Side-chain recognition between a minibinder and a bacterial glutaredoxin

The target is a bacterial glutaredoxin, a small redox protein of the thioredoxin fold.

Target sequence: MSQAKIIIYTKNNCPYCVKAKHLLTMKNVAFEEIDTTGNDELRLKLVEMSGGRKTVPQIFINDVCYGGFDDIYKLDQEGKLDVLWDM

Starting sequence of the 63-residue minibinder: PLEDLSEEQREAIRNLADFIPFLIDLERRLIARGKSREETIEFLEQVMEEYFEAGFGSKQPLN

Structure prediction before any mutation:
């Protein structure tokens, strides 16, 4: 059974990025981390891809942006996060 | 009155206030999964160490 594609955009010195990665780890899902540190071009693309969000982390599940840590944590507390990786 | 705290200091306090409940939530999840006390302590210590290395209480804006 294949897993959903999960990508998290992060940077160095980012406590919320630490929290987001550990939340994903607790869900036993594999994810790809893309480091945006020092890459202004990538950061501008990330703002466009996320619909205007200007912070990290940004979590994409199957190419859909679900926002940052607070957003996915809220989904998880509502029981709505795990369904996103049911393919 | 807010001049007593910089925005950086206020963000640091806010981050600390958020961090403890997150650790408690992780502990509860590990217990629910049947992890041993040793496994739980090890995981939480790793989380705390990474948080400190990420600039505990520091804000790093995207821009």
């Amino acid at each position: 059974m294949s897993q959903a594609k999960i990508i998290i955009y992060t940077k160095n010195n980012c406590p919320y990025c630490v929290k987001a990665k550990h939340l994903l780890t607790m869900k036993n899902v594999a994810f790809e981390e893309i480091d945006t540190t020092g890459n202004d071009e990538l950061r501008l693309k990330l703002v466009e891809m996320s619909g205007g969000r200007k912070t990290v982390p940004q979590i994409f599940i199957n190419d859909v942006c679900y926002g940052g840590f607070d957003d996915i944590y809220k989904l998880d507390q509502e029981g709505k996060l795990d369904v996103l990786w049911d393919m | 009155p807010l001049e007593d705290l910089s925005e950086e200091q206020r963000e640091a306090i806010r981050n600390l206030a958020d961090f403890i409940p997150f650790l408690i939530d992780l502990e509860r999840r590990l217990i629910a999964r049947g992890k041993s006390r040793e496994e739980t302590i090890e995981f939480l210590e790793q989380v705390m160490e990474e948080y400190f290395e990420a600039g505990f209480g520091s804000k790093q804006p995207l821009n």

The site runs from the target's loop residues N13 and C14 along a helical surface bearing P15, Y16, K19, H22, M26 and K27, and across to F69, Y73, D76 and D82. It mixes nonpolar side chains with charges of both signs, and the binder meets it mainly with two helices. Nothing here is measured by experiment; structures and binding effects alike are computational predictions. Each mutant is made from, and compared with, the best design so far, called the reference.

For the D25E mutant, predicted binding is worse. In the starting design, D25 on the binder's first helix lies against target Y73 and hydrogen-bonds to it. Glutamate keeps the charge but adds a methylene, which may carry the carboxylate past its partner. The mutant cannot be placed reliably on the target, so this explanation is tentative. D25 stays.

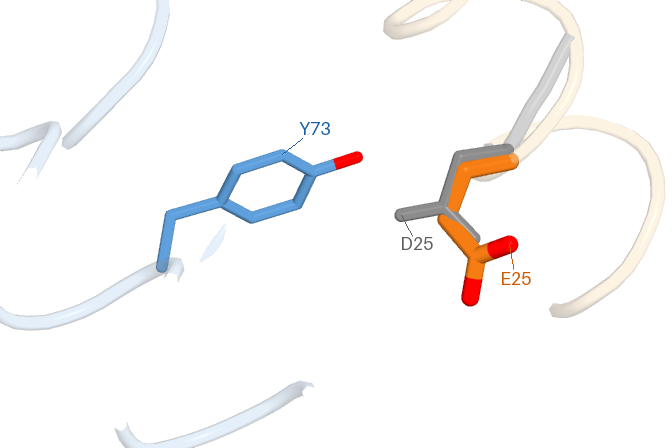
D25E near target Y73, with the mutant laid onto the earlier pose, the old side chain gray, the new one orange and the target residue blue. The close-ups each come from a single predicted structure, whose polar contacts are dashed; the text goes by what most predictions agree on, which may be fewer bonds.

If N15M is introduced, binding is expected to improve. N15, on the first helix, only grazes target Y16, whereas methionine rests against target P15. A flexible nonpolar chain plausibly suits the proline ring better than an amide does. A salt bridge also appears between binder D18 and target K19 and may contribute. This mutant becomes the reference.

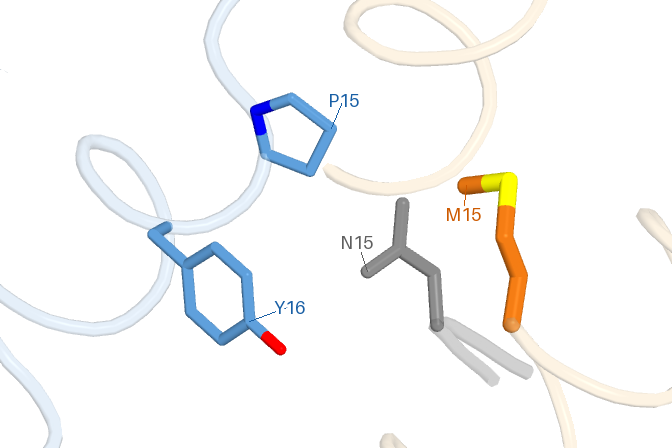
N15M beside target P15 and Y16.

Engineered into the reference, F43L+A54L greatly loosens predicted binding. Both positions lie on the second helix, where F43 covers target H22 and M26, and A54 fits against target N13, C14 and P15. One replacement removes an aromatic face and the other adds bulk where there may be little room. With no dependable pose for the mutant, their effects cannot be separated, and neither is kept.

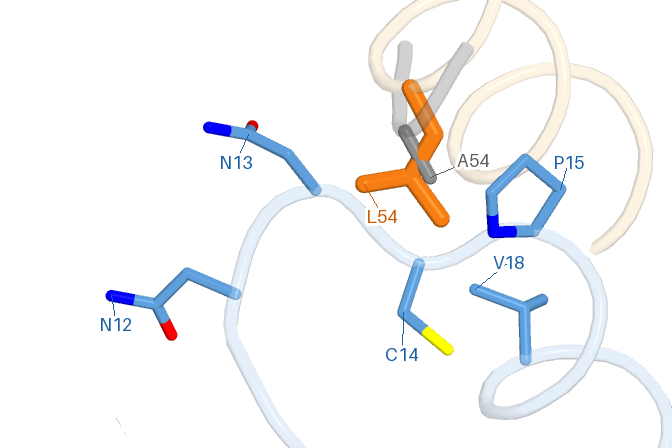
A54L laid onto the earlier pose, with target N12, N13, C14, P15 and V18.

According to the prediction, the R29Q mutant binds far better than the reference. R29, on the first helix, lies against target M26 and forms a salt bridge with D76, but also brings its positive charge close to K27. Glutamine keeps the M26 contact and hydrogen-bonds to both K27 and D76. A neutral amide, being both donor and acceptor, probably suits these opposite charges because it repels neither. The salt bridge from binder D18 to target K19 disappears, and binder D25 and R33 now approach like charges, yet the balance is favorable. R29Q joins N15M in the reference.

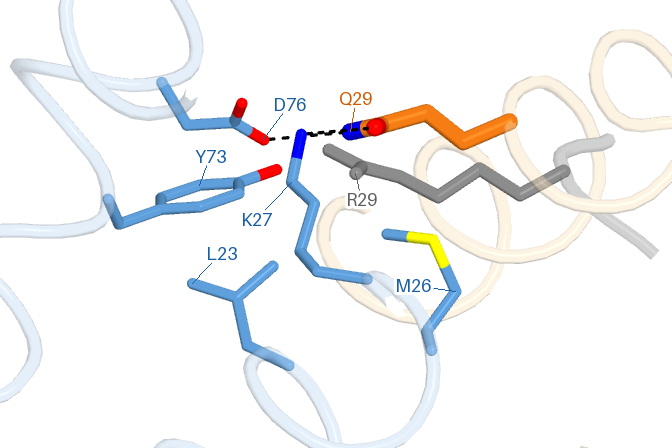
R29Q among target L23, M26, K27, Y73 and D76.

Next is S58L, for which predicted affinity is essentially maintained. S58 sits in a binder loop and only brushes target N13, and leucine finds no lasting partner. Nonpolar surface presumably earns nothing unless it is buried. The reference is unchanged.

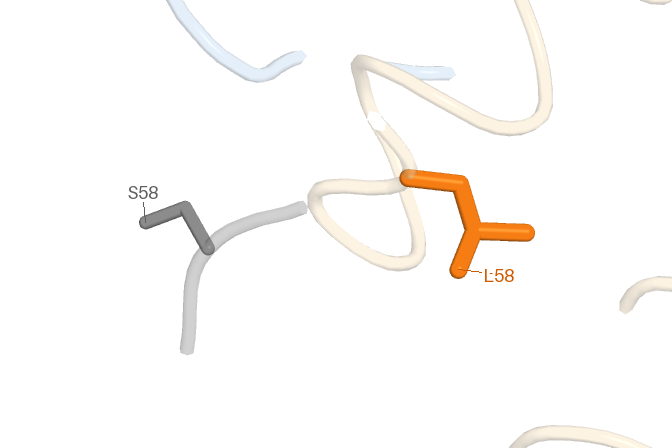
S58L, with the earlier binder laid onto the new pose.

Assessed on its own, F43L is predicted to bind far less strongly than the reference. The phenylalanine spans target H22, T25 and M26, while leucine holds none of them. Binder E50 also loses its contact with H22, and binder D25 its hydrogen bond to target Y73. The ring seems to supply a reach and breadth that help seat both helices. This loss could also account for the result with F43L+A54L, leaving the effect of A54L unknown. F43 is retained.

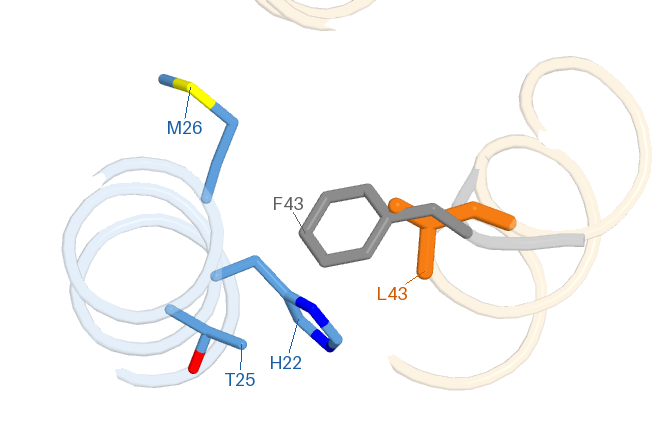
F43L opposite target H22, T25 and M26.

For the R33Y mutant, modelled binding is worse. In the reference, R33 on the first helix lies along target M26 and K27 and forms a salt bridge with D82. Tyrosine keeps the M26 contact and hydrogen-bonds to K27, and binder D18 regains its salt bridge with target K19, but the link to D82 is gone. That ion pair may be worth more than relief from the repulsion between arginine and K27. R33 stays.

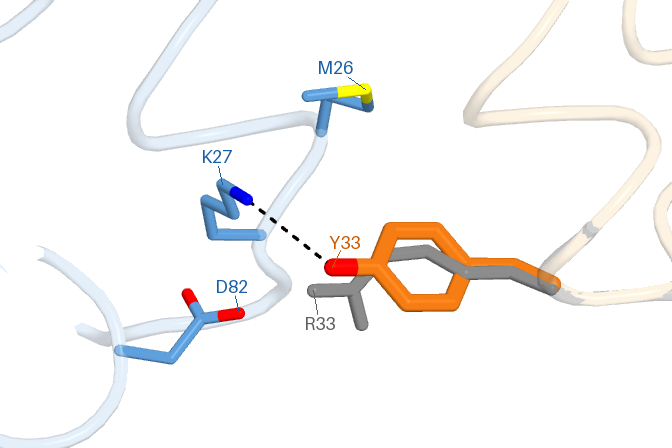
R33Y with target M26, K27 and D82.

If R10Q is introduced, binding is expected to stay about the same. Position 10 is on the first helix, but neither arginine nor glutamine engages the target consistently, so the charge there appears to matter little to recognition. The replacement is not carried forward.

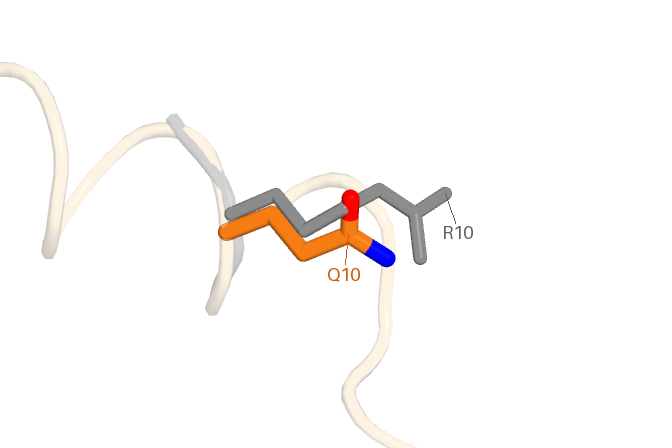
R10Q on the binder, with no target residue near enough to be drawn.

Built into the reference, R33N+F43L sharply loosens computed binding. The short asparagine scarcely reaches target M26 and gives up K27 and D82. Leucine again leaves target H22, T25 and M26 without the cover of the ring, and binder E50 comes away from H22. Since F43L alone is already very costly, the share due to R33N is uncertain. Both are set aside.

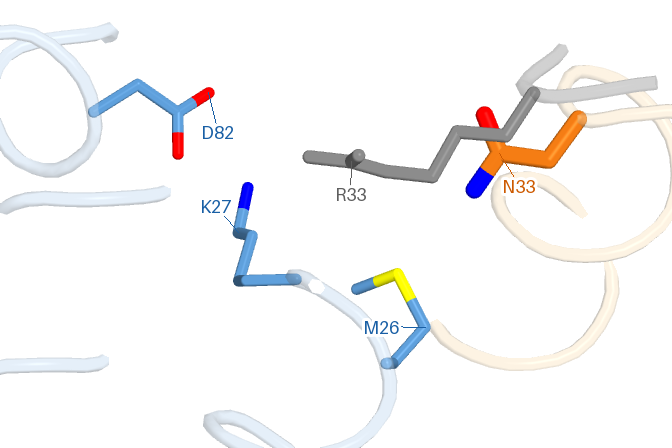
R33N with target M26, K27 and D82.

The prediction has the S58E mutant binding much as the reference does. The faint contact of serine with target N13 lapses, and glutamate makes no stable one in its place. With leucine and glutamate both making little difference, this loop position seems to lie outside the working interface. Serine remains.

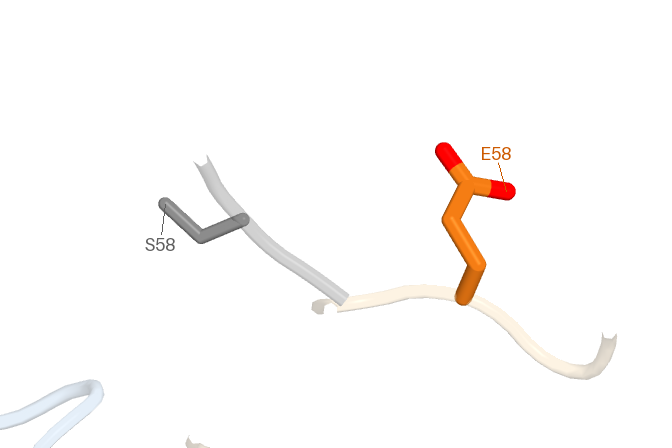
S58E, with the earlier binder superimposed on the new pose.

With D25V, predicted affinity is much worsened. Valine still touches target Y73 but cannot hydrogen-bond to it as aspartate does. Binder R33 also loses its salt bridge to target D82 and bonds to the backbone of M26. Neither the removal of a negative charge near target D76 nor a restored salt bridge from binder D18 to target K19 compensates, which suggests that the specific polar contacts count for more. D25 is kept.

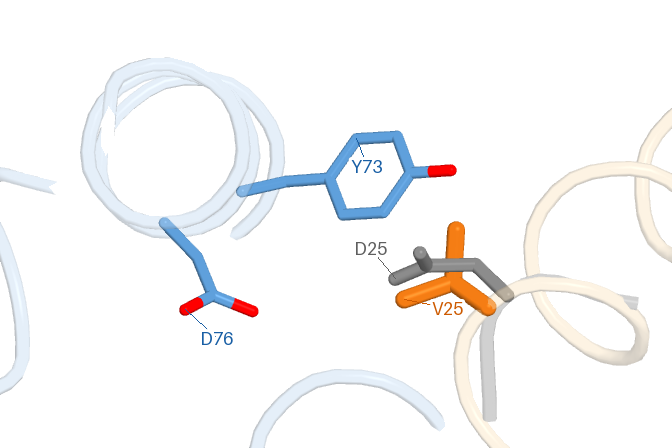
D25V beside target Y73 and D76.

When L26F is assessed, it is computed to bind far less strongly than the reference. L26, on the first helix, rests on target M26. Phenylalanine reaches target H22 and L23 as well, but binder F22, a helical turn away, loses its hold on target L23 and Y73. The larger ring probably crowds its neighbor out of position, so that local gains disturb the wider fit. Leucine stays.

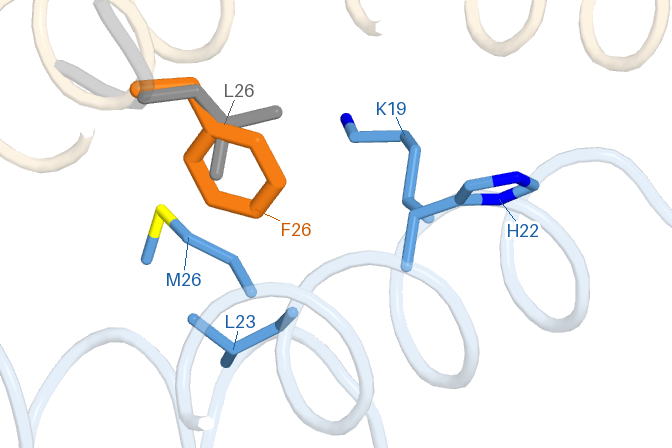
L26F among target K19, H22, L23 and M26.

For the D18E+V47L mutant, predicted binding is better. On the first helix, D18 only skims target Y16 and K19, whereas the longer glutamate hydrogen-bonds to Y16. On the second, valine and leucine both lie against target H22, though leucine may fill the space more fully. Each replacement adds reach without changing chemical character, but neither is tested alone, so the gain belongs to the pair. Both enter the reference.

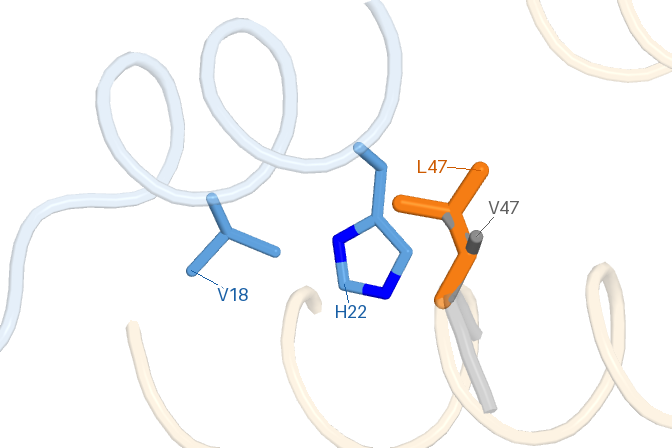
V47L next to target V18 and H22.

If D25Q+Q29Y is introduced, binding is expected to weaken greatly. In the reference, these positions hydrogen-bond to the target, D25 to Y73 and Q29 to K27 and D76. Longer or bulkier side chains may disrupt that arrangement, but the mutant has no trustworthy bound geometry, so its contacts cannot explain the loss. The reference stands.

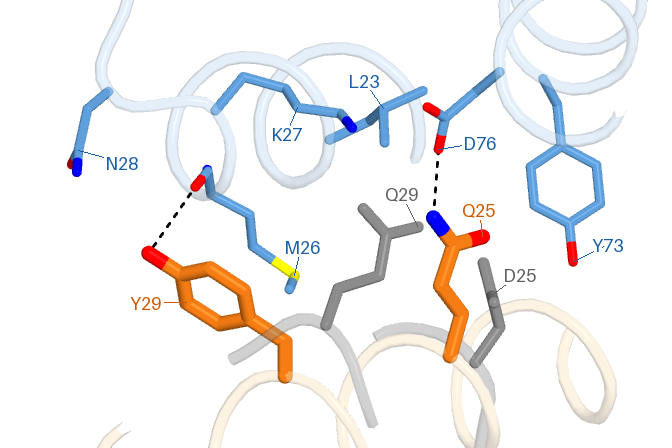
D25Q+Q29Y with target residues including M26, K27, Y73 and D76.

Engineered into the reference, Q29D+R33K severely loosens predicted binding. Both new side chains still touch target M26, but aspartate forfeits the hydrogen bonds to target K27 and D76 and sets a negative charge beside D76. Lysine, though positive, does not reproduce the salt bridge of arginine with target D82. Either change could be responsible, and neither is adopted.

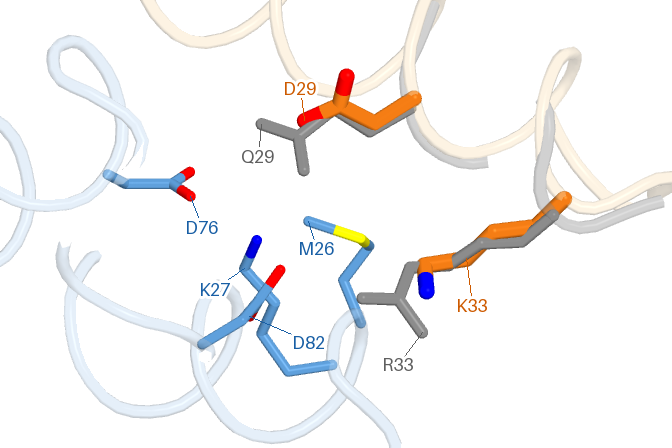
Q29D+R33K with target M26, K27, D76 and D82.

According to the prediction, the F19Y mutant binds far worse than the reference. Binder F19, on the first helix, lies against target K19. Tyrosine keeps this contact and adds a hydrogen bond to target H22, while binder F22 gains contact with H22 and L23. Farther along, however, binder R33 leaves target K27 and D82 for the backbone of M26. Accommodating the hydroxyl may shift the helix, buying a local hydrogen bond at the price of a distant salt bridge. F19 is retained.

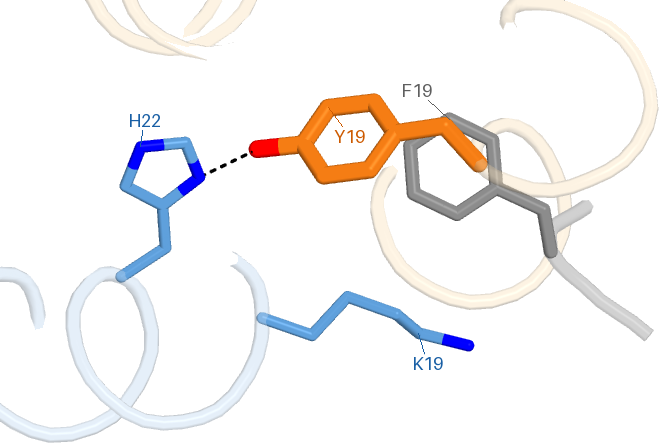
F19Y beside target K19 and H22.

The best design overall carries N15M+D18E+R29Q+V47L. It is predicted to bind far better than the starting design, and its interface is modelled with confidence.

Final sequence: PLEDLSEEQREAIRMLAEFIPFLIDLERQLIARGKSREETIEFLEQLMEEYFEAGFGSKQPLN

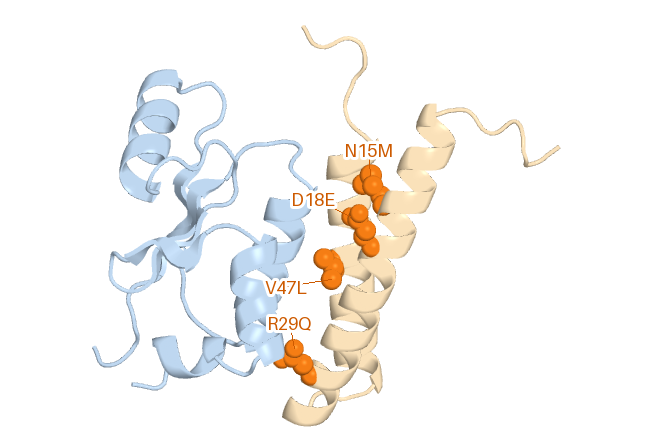
The whole final complex, with the target pale blue, the binder pale orange and the side chains that differ from the start shown as orange spheres.

Against this target, the predictions favor a closely fitted, largely aromatic center. Binder F43 covers target H22, T25 and M26, while binder F19, F22 and Y51 gather around target K19, with F22 also reaching F69 and Y73. Leucine is preferred to phenylalanine at binder position 26. Methionine is preferred to asparagine at 15, although its contact with target P15 is not a steady feature of the final model, and E18 and L47 are favored as a pair.

At the polar edge, the predictions favor a short aspartate at binder position 25 for target Y73, a neutral glutamine at 29 between target K27 and D76, and an arginine at 33 that reaches target D82. They argue against lengthening D25 or making it nonpolar, placing a charge at 29, trading F43 for leucine, enlarging L26 or adding a hydroxyl to F19. The replacements tried at 10 and 58 make little difference. Throughout, a new contact is best judged together with the existing contacts it displaces.